Swapping residues in a minibinder for an Aeromonas AIG2-like protein

The target is a gamma-glutamylcyclotransferase AIG2-like domain-containing protein from Aeromonas, or possibly one domain of it.

Target sequence: MTLCQPRPLFVYGSLMDGLFNYRRYLAGHVSQPPRRARVRGALYHLQHKGYPALLQGEDWVYGELFMLDDFPAAIAALDEMENFHGEDDPQSEYLRQLVEVEIFDPQQGRYVGQQLAYHYRYVVQHDPQWQQGKHYLPDGNWRAFHLAQLESAA

Starting minibinder, 73 residues: PMTPAQRRILSLLRAVAAEHGLDTLVDDLFEVMVRRADDDDDDDDDDDALARYSSDDLRRVFSKLPPDVLRRG

Backbone model:
């Protein structure tokens, strides 16, 4: 096991502030509110799982950047929750990787800057239901999709 | 502070979610339902809209949600 440097965490799905996995897995490891952030990628909802997948791509994908209070404990818990067992393990559902993040500056009203953060990238090769379950999100905004899905069911 | 209709719907949501193993979605769904009632610009009271939900209505809501949503993040 290689120790990784502490860095912020970029999240784009159920770990976002106020959503169901934030409350379960992330709230105990943060003391500051997140910053709005975006990355380059291609965002999908997994209809067979109920949470999103981020792939390589050129879309803007919008999410949140968290500072972790106890990085080793926090990242170990998140690796377990995201089913990350290493880049070479065929059981990994997601891979923890670095990504360049742009951060929203409320005073300028736009995304600025570049920062390296960890995020969890989906491994489609390990999902036999990927083709049937994928739902492309061209707007890169899973929070809006998730809440709209709940509203439609209500 | 929550209104009586909001307290009632939250209590029903918790009970029905427990039947479906979807307890973690209760707060997300509550927020959606409250906002939807609040955004309705008709003359009806927001509490009246929430008060119309029965336990059977909520079972129907949870039956439309993916059953695996709680297994992974």
């Amino acid at each position: 096991m290689t120790l990784c440097q502490p860095r912020p965490l970029f999240v784009y799905g159920s770990l976002m502030d106020g959503l169901f996995n934030y409350r379960r897995y992330l709230a105990g490891h943060v003391s500051q509110p997140p910053r709005r952030a975006r990355v380059r990628g291609a965002l999908y909802h997994l209809q067979h799982k109920g949470y999103p997948a981020l792939l390589q791509g050129e879309d803007w994908v919008y999410g949140e950047l968290f500072m972790l209070d106890d990085f080793p404990a926090a990242i170990a818990a998140l690796d377990e929750m995201e089913n990350f067992h290493g880049e070479d393990d065929p059981q990994s559902e997601y891979l923890r990787q670095l990504v360049e993040v742009e951060i929203f500056d409320p005073q300028q009203g736009r995304y600025v800057g570049q920062q390296l953060a960890y995020h969890y990238r989906y491994v489609v090769q390990h999902d036999p239901q990927w083709q049937q379950g994928k739902h492309y999100l061209p707007d890169g905004n899973w929070r809006a999709f998730h809440l709209a899905q709940l509203e439609s069911a209500a | 502070p929550m209104t009586p209709a909001q307290r009632r719907i939250l209590s029903l949501l918790r009970a029905v979610a427990a039947e479906h193993g979807l307890d973690t979605l209760v707060d997300d769904l509550f927020e959606v339902m409250v906002r939807r009632a609040d955004d309705d610009d008709d003359d009806d009271d927001d509490d009246d809209a929430l008060a119309r939900y029965s336990s059977d209505d909520l079972r129907r809501v949870f039956s439309k949600l993916p059953p695996d949503v709680l297994r992974r993040g």

The target's site includes a loop bearing hydrophobic L19 and F20 and basic R23 and R24, a stretch from Q47 to Y51, nearby M81, and a helix leading from H146 to the chain's end at A154.

All structures here are computed rather than measured, as is every verdict on whether a swap helps, harms or leaves binding unchanged. Each design is made from the best so far, called the parent sequence, and compared with it. The first parent is the starting minibinder, which cannot be placed on the target with confidence.

1. What happens with V32R in the binder's second helix and G73T at its tip? The design ranks worse and is dropped. A small hydrophobic side chain becomes charged and a flexible glycine becomes branched, but neither version docks reliably, so contacts offer no explanation.

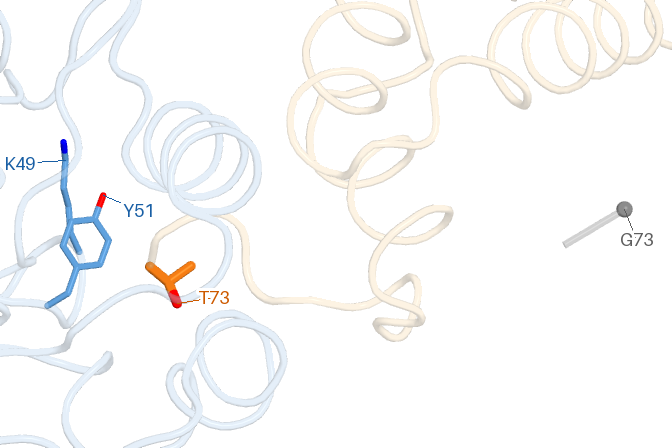
G73T near target K49 and Y51, with the old binder overlaid on the new pose (old side chain gray, new orange, target residues blue). Dashes in these pictures mark polar contacts in a single prediction; the text goes by what most predictions agree on, which may be fewer bonds.

2. How does V32R fare alongside L65V? It scores below the parent sequence, which stays. Valine shortens a hydrophobic loop residue, but the binder's position is still uncertain and neither swap can be blamed alone.

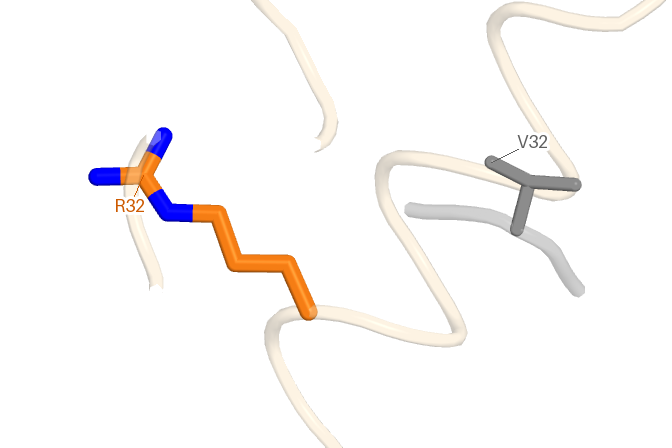
V32R, with the old binder overlaid on the new pose and no target residue close enough to draw.

3. What do D28L, Y53E and L70M do together? Computed binding goes down, so none is kept. The binder loses a charge in helix 2, trades a loop aromatic for an acid and gains a flexible methionine, without finding a definite placement.

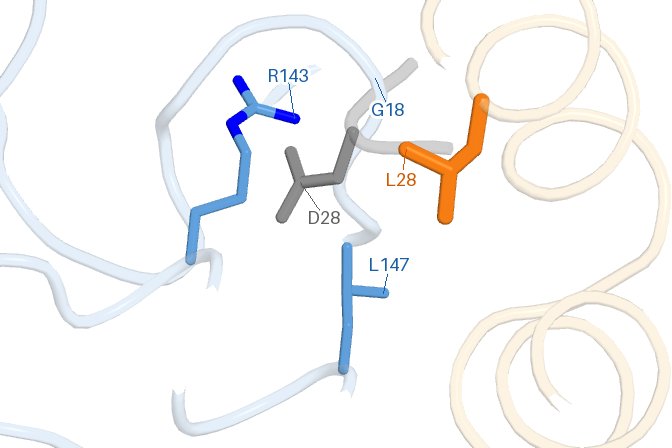
D28L near target G18, R143 and L147, with the old binder overlaid on the new pose.

4. What about V61I in helix 4 with V69D in the binder's tail? The pair is predicted to be deleterious and is discarded. One valine grows by a carbon and the other becomes an acid, with no dependable interface to interpret.

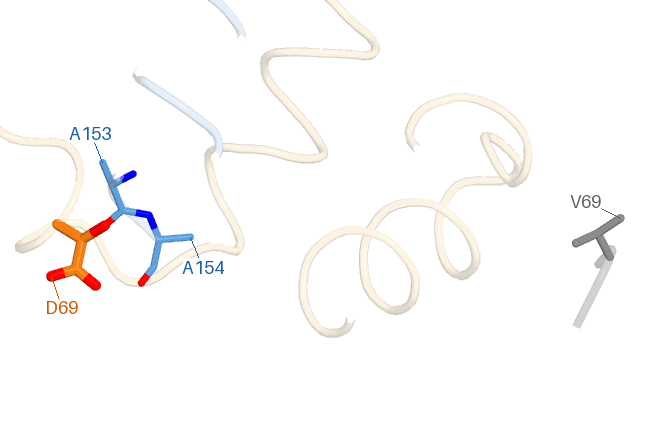
V69D near target A153 and A154, with the old binder overlaid on the new pose.

5. Does K64W change the picture? This design is expected to be a weaker binder, and the parent sequence remains. A bulky aromatic replaces a flexible, charged side chain in helix 4, and docking stays unresolved.

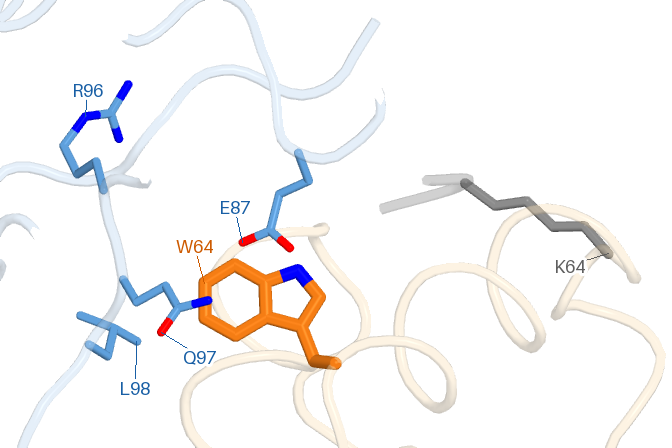
K64W near target E87, R96, Q97 and L98, with the old binder overlaid on the new pose.

6. How do L25R, D28A and K64E compare? They rank worse and are left behind. Helix 2 becomes more positive and helix 4 more negative, but there are no trustworthy contacts to say which change matters.

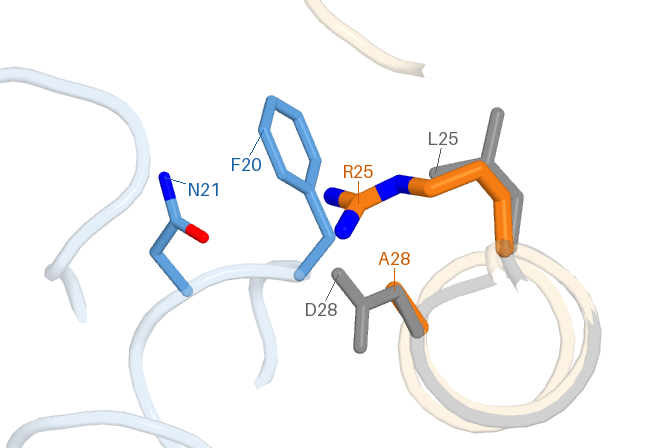
D28A and L25R near target F20 and N21, with the old binder overlaid on the new pose.

7. What follows from R36M and G73N? The design scores below the parent sequence and is not adopted. Helix 2 sheds a positive charge and the tip gains an amide, with the binding arrangement still unknown.

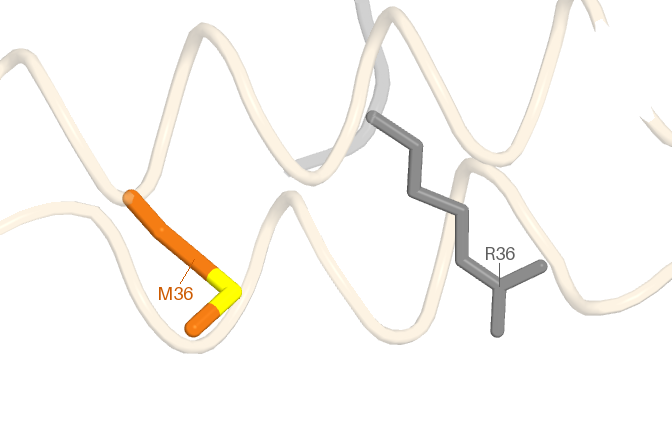
R36M, with the old binder overlaid on the new pose and no target residue within drawing range.

8. What does V61I do alone? It ranks better, and this design becomes the parent sequence. The binder now has a credible pose, with I61 against target A153 and A154. Isoleucine's extra carbon plausibly improves the fit to these small nonpolar residues. The comparison also points to V69D as the liability in design 4.

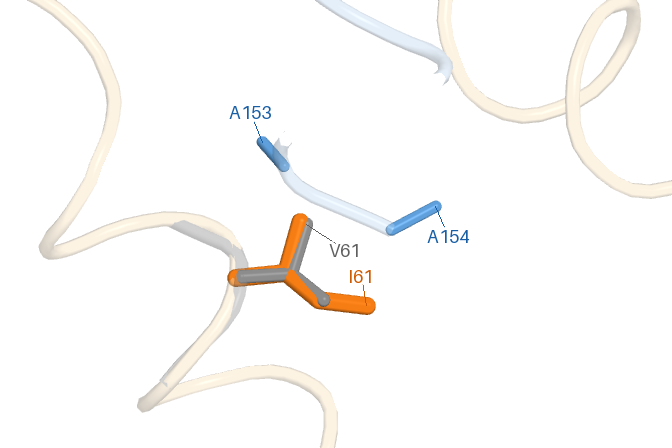
V61I beside target A153 and A154.

9. What comes of T24F, R36M and G73N? Computed binding goes up, and all three carry forward. Binder T24 touched target F20 and R24, whereas F24 rests on F20. M36 gives up arginine's salt bridge to target E151 and its hydrogen bonds to the backbone of E151 and A154, but lies against both residues. N73 keeps glycine's backbone hydrogen bonds to target S14 and E82, adds a hydrogen bond to Y12, and nestles among Y12, E82 and Y94. No swap can take sole credit, and R36M with G73N ranked worse on the earlier parent.

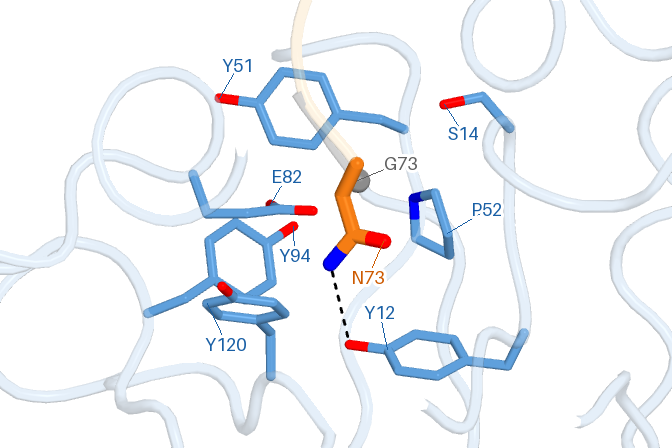
G73N among target Y12, S14, E82 and Y94.

10. How is D28Y in helix 2 received? It ranks far worse and is rejected. Binder D28 sits against target L19 and F20, forms a salt bridge with R23 and hydrogen-bonds to H146. With tyrosine, the pose becomes uncertain, perhaps because this parent cannot make up for the lost charge or accommodate the ring.

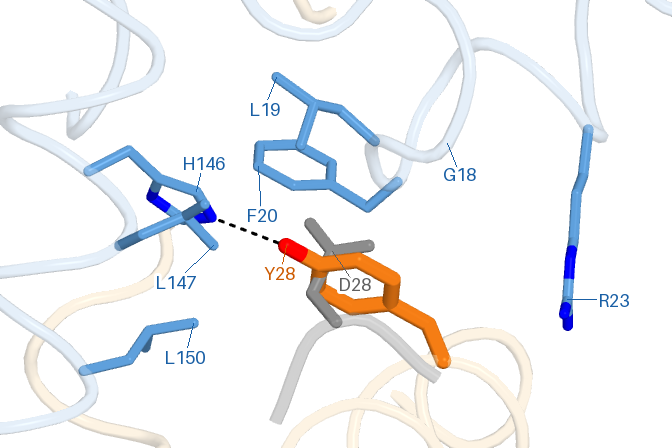
D28Y with target L19, F20, R23 and H146.

11. What is the effect of D28E, M33F and R71I? Computed binding drops sharply, so the parent sequence stands. The longer E28 still reaches target L19 and H146 and bonds to the F20 backbone, but loses the R23 salt bridge. F33 presses more closely on target A154. I71 removes a positive charge near target R24, but its backbone no longer bonds to N21. The whole binder shifts, gaining contacts with target L150 and E151 while its R72 leaves target Y51 and M81. The losses may outweigh the gains, though no single cause is isolated.

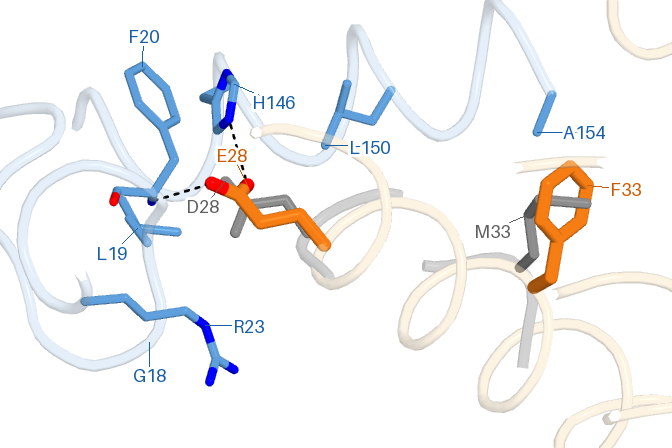
D28E and M33F with target L19, F20, R23, H146 and A154.

12. Does L29F make a difference? It is predicted to be deleterious and is not kept. Binder L29 only grazes target L150, while F29 meets both L150 and A154. However, the binder's tail loses hydrogen bonds to target N21, M81 and Y12, suggesting that extra bulk here disturbs the fit elsewhere.

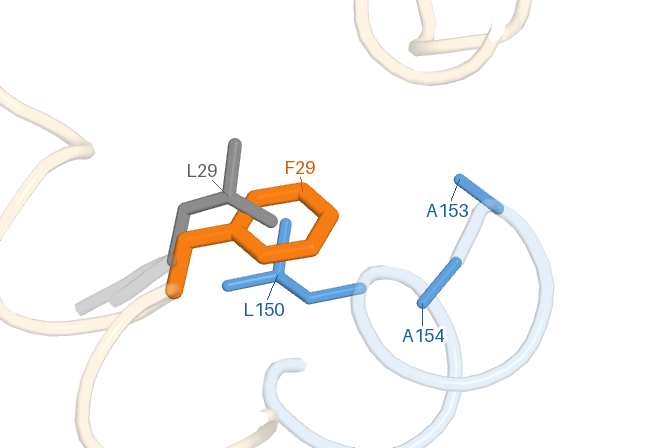
L29F beside target L150, A153 and A154.

13. Where do D27Q and D28F leave the design? It scores far below the parent sequence and is set aside. Both aspartates formed salt bridges with target R23, which neutral glutamine and phenylalanine cannot do. That may be why the binder no longer docks convincingly.

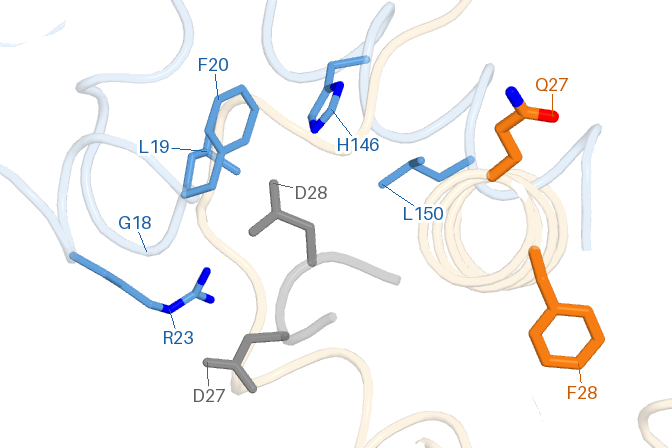
D28F and D27Q near target L19, F20, R23 and H146, with the variant overlaid on the earlier pose.

14. And D28Y combined with L70Q? The result is expected to be a much weaker binder and is dropped. Binder L70 only brushed target F20, K49 and Y51. Making it polar does not offset replacing D28, and the placement is again unreliable.

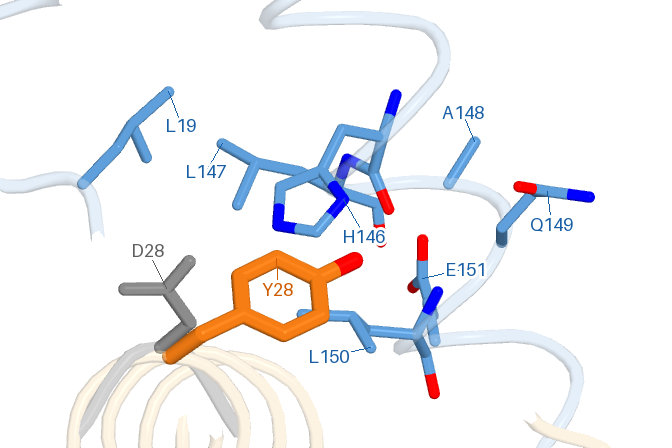
D28Y near target L19, H146 and L150, with the variant overlaid on the earlier pose.

15. What about D28Y with K64L and L65F? This design ranks better and becomes the parent sequence. Y28 keeps the contacts with target L19, F20 and H146. Binder positions 27 and 28 lose their salt bridges to target R23, but E31 forms one instead. L64 lies on target Q149 and L150, where lysine touched A153. Position 65 also leaves A153, as phenylalanine spans target F20, H146 and L150. Binder F24 moves from target F20 to R24, and L29 settles onto target L150. Since D28Y alone ranked far worse, its value depends on one or both companion swaps, which probably complete a hydrophobic cluster around the ring.

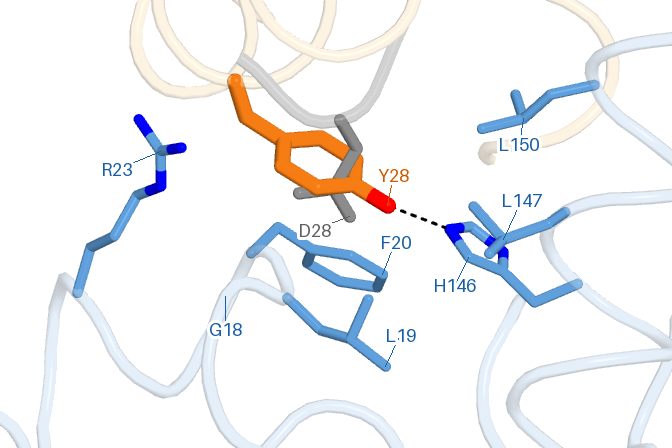
D28Y among target L19, F20, R23, H146 and L150.

16. How do L22S and D57T fare? They are predicted to be beneficial, and both join the parent sequence. Binder loop position 22 has no lasting target contact before or after. In helix 4, D57 scarcely reached target A153, whereas T57 rests on A154. A neutral, methyl-bearing side chain may suit these alanines better, though L22S could contribute indirectly.

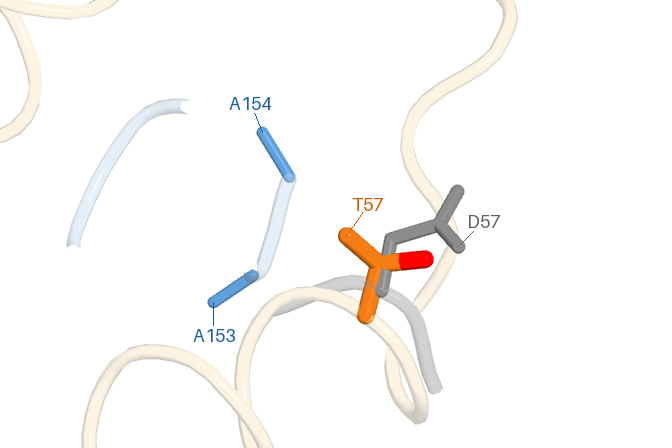
D57T beside target A153 and A154.

17. What happens with Y28F, F65M and N73H? Computed binding goes down steeply, and the parent sequence is retained. F28 lacks the hydroxyl for bonding to target H146, and M65 removes the ring that lay on F20, H146 and L150. Histidine replaces N73, which by now hydrogen-bonds to target R24. The pose becomes doubtful, and any of these changes could be responsible.

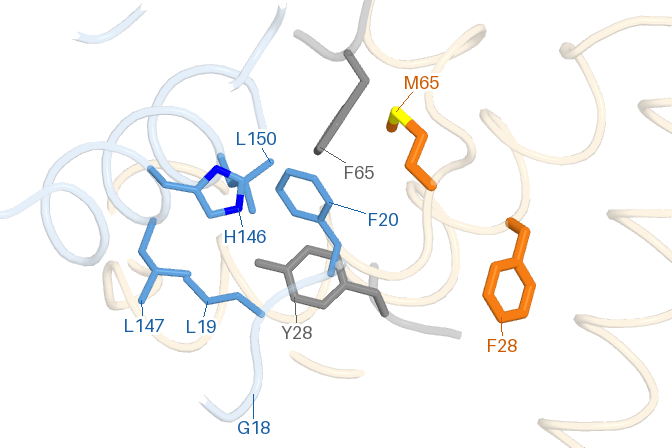
Y28F and F65M near target L19, F20, H146 and L150, with the variant overlaid on the earlier pose.

18. What do P66Y, R71E and R72V do in the tail? The design ranks far worse and is discarded. Binder P66 fitted against target H48, K49 and G50. R72 lay along target Y25 and M81, its backbone bonding to R24 and Y25, while R71 had no persistent partner. No reliable pose remains, possibly because the tail relies on proline's rigidity or R72's reach.

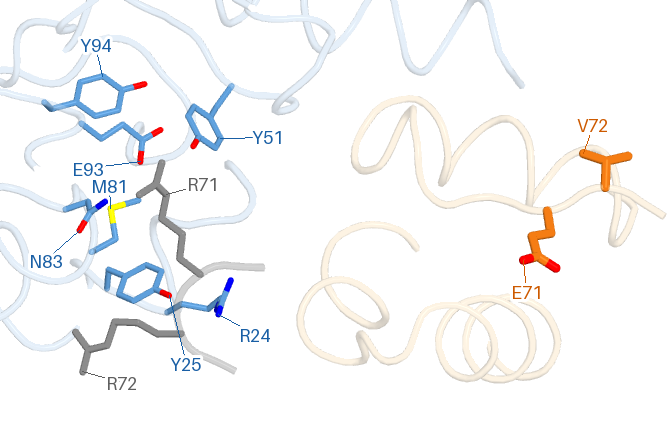
R72V and R71E near target R24, Y25, Y51 and M81, with the variant overlaid on the earlier pose.

Design 16 is the best overall, ranking far better than the start, with a confidently predicted interface. It carries L22S, T24F, D28Y, R36M, D57T, V61I, K64L, L65F and G73N.

Final sequence: PMTPAQRRILSLLRAVAAEHGSDFLVDYLFEVMVRMADDDDDDDDDDDALARYSSDTLRRIFSLFPPDVLRRN

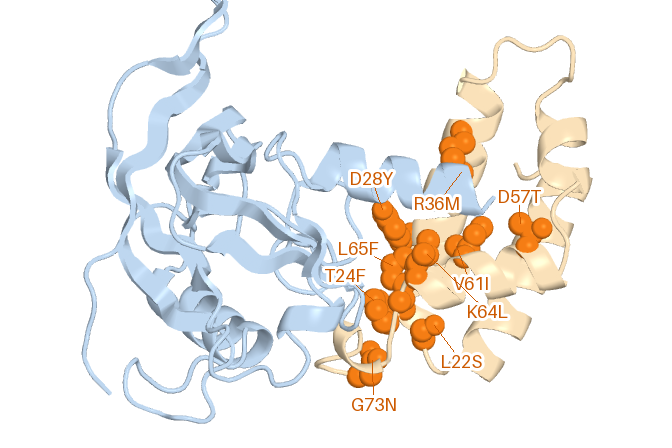
The final complex, with the target pale blue, the binder pale orange and side chains that differ from the start as orange spheres.

The predictions favor a hydrophobic center over target L19, F20 and L150, supplied by binder L25, Y28, L29, L64, F65 and V69, with Y28 also hydrogen-bonding to target H146. They favor modest, uncharged, branched side chains, I61 and T57, against the target's terminal alanines, and an acid such as E31 within reach of target R23. In the binder's tail, the preferred design keeps proline at 66 against target H48 to G50, a long arginine at 72 along Y25 and M81, and a hydrogen-bonding asparagine at 73.

The predictions disfavor aspartate at binder position 69, phenylalanine at 29 in the setting tried, and replacing P66, R71 and R72 together. They also disfavor an aromatic at 28 without suitable neighbors: tyrosine there ranks better only in the company of K64L and L65F.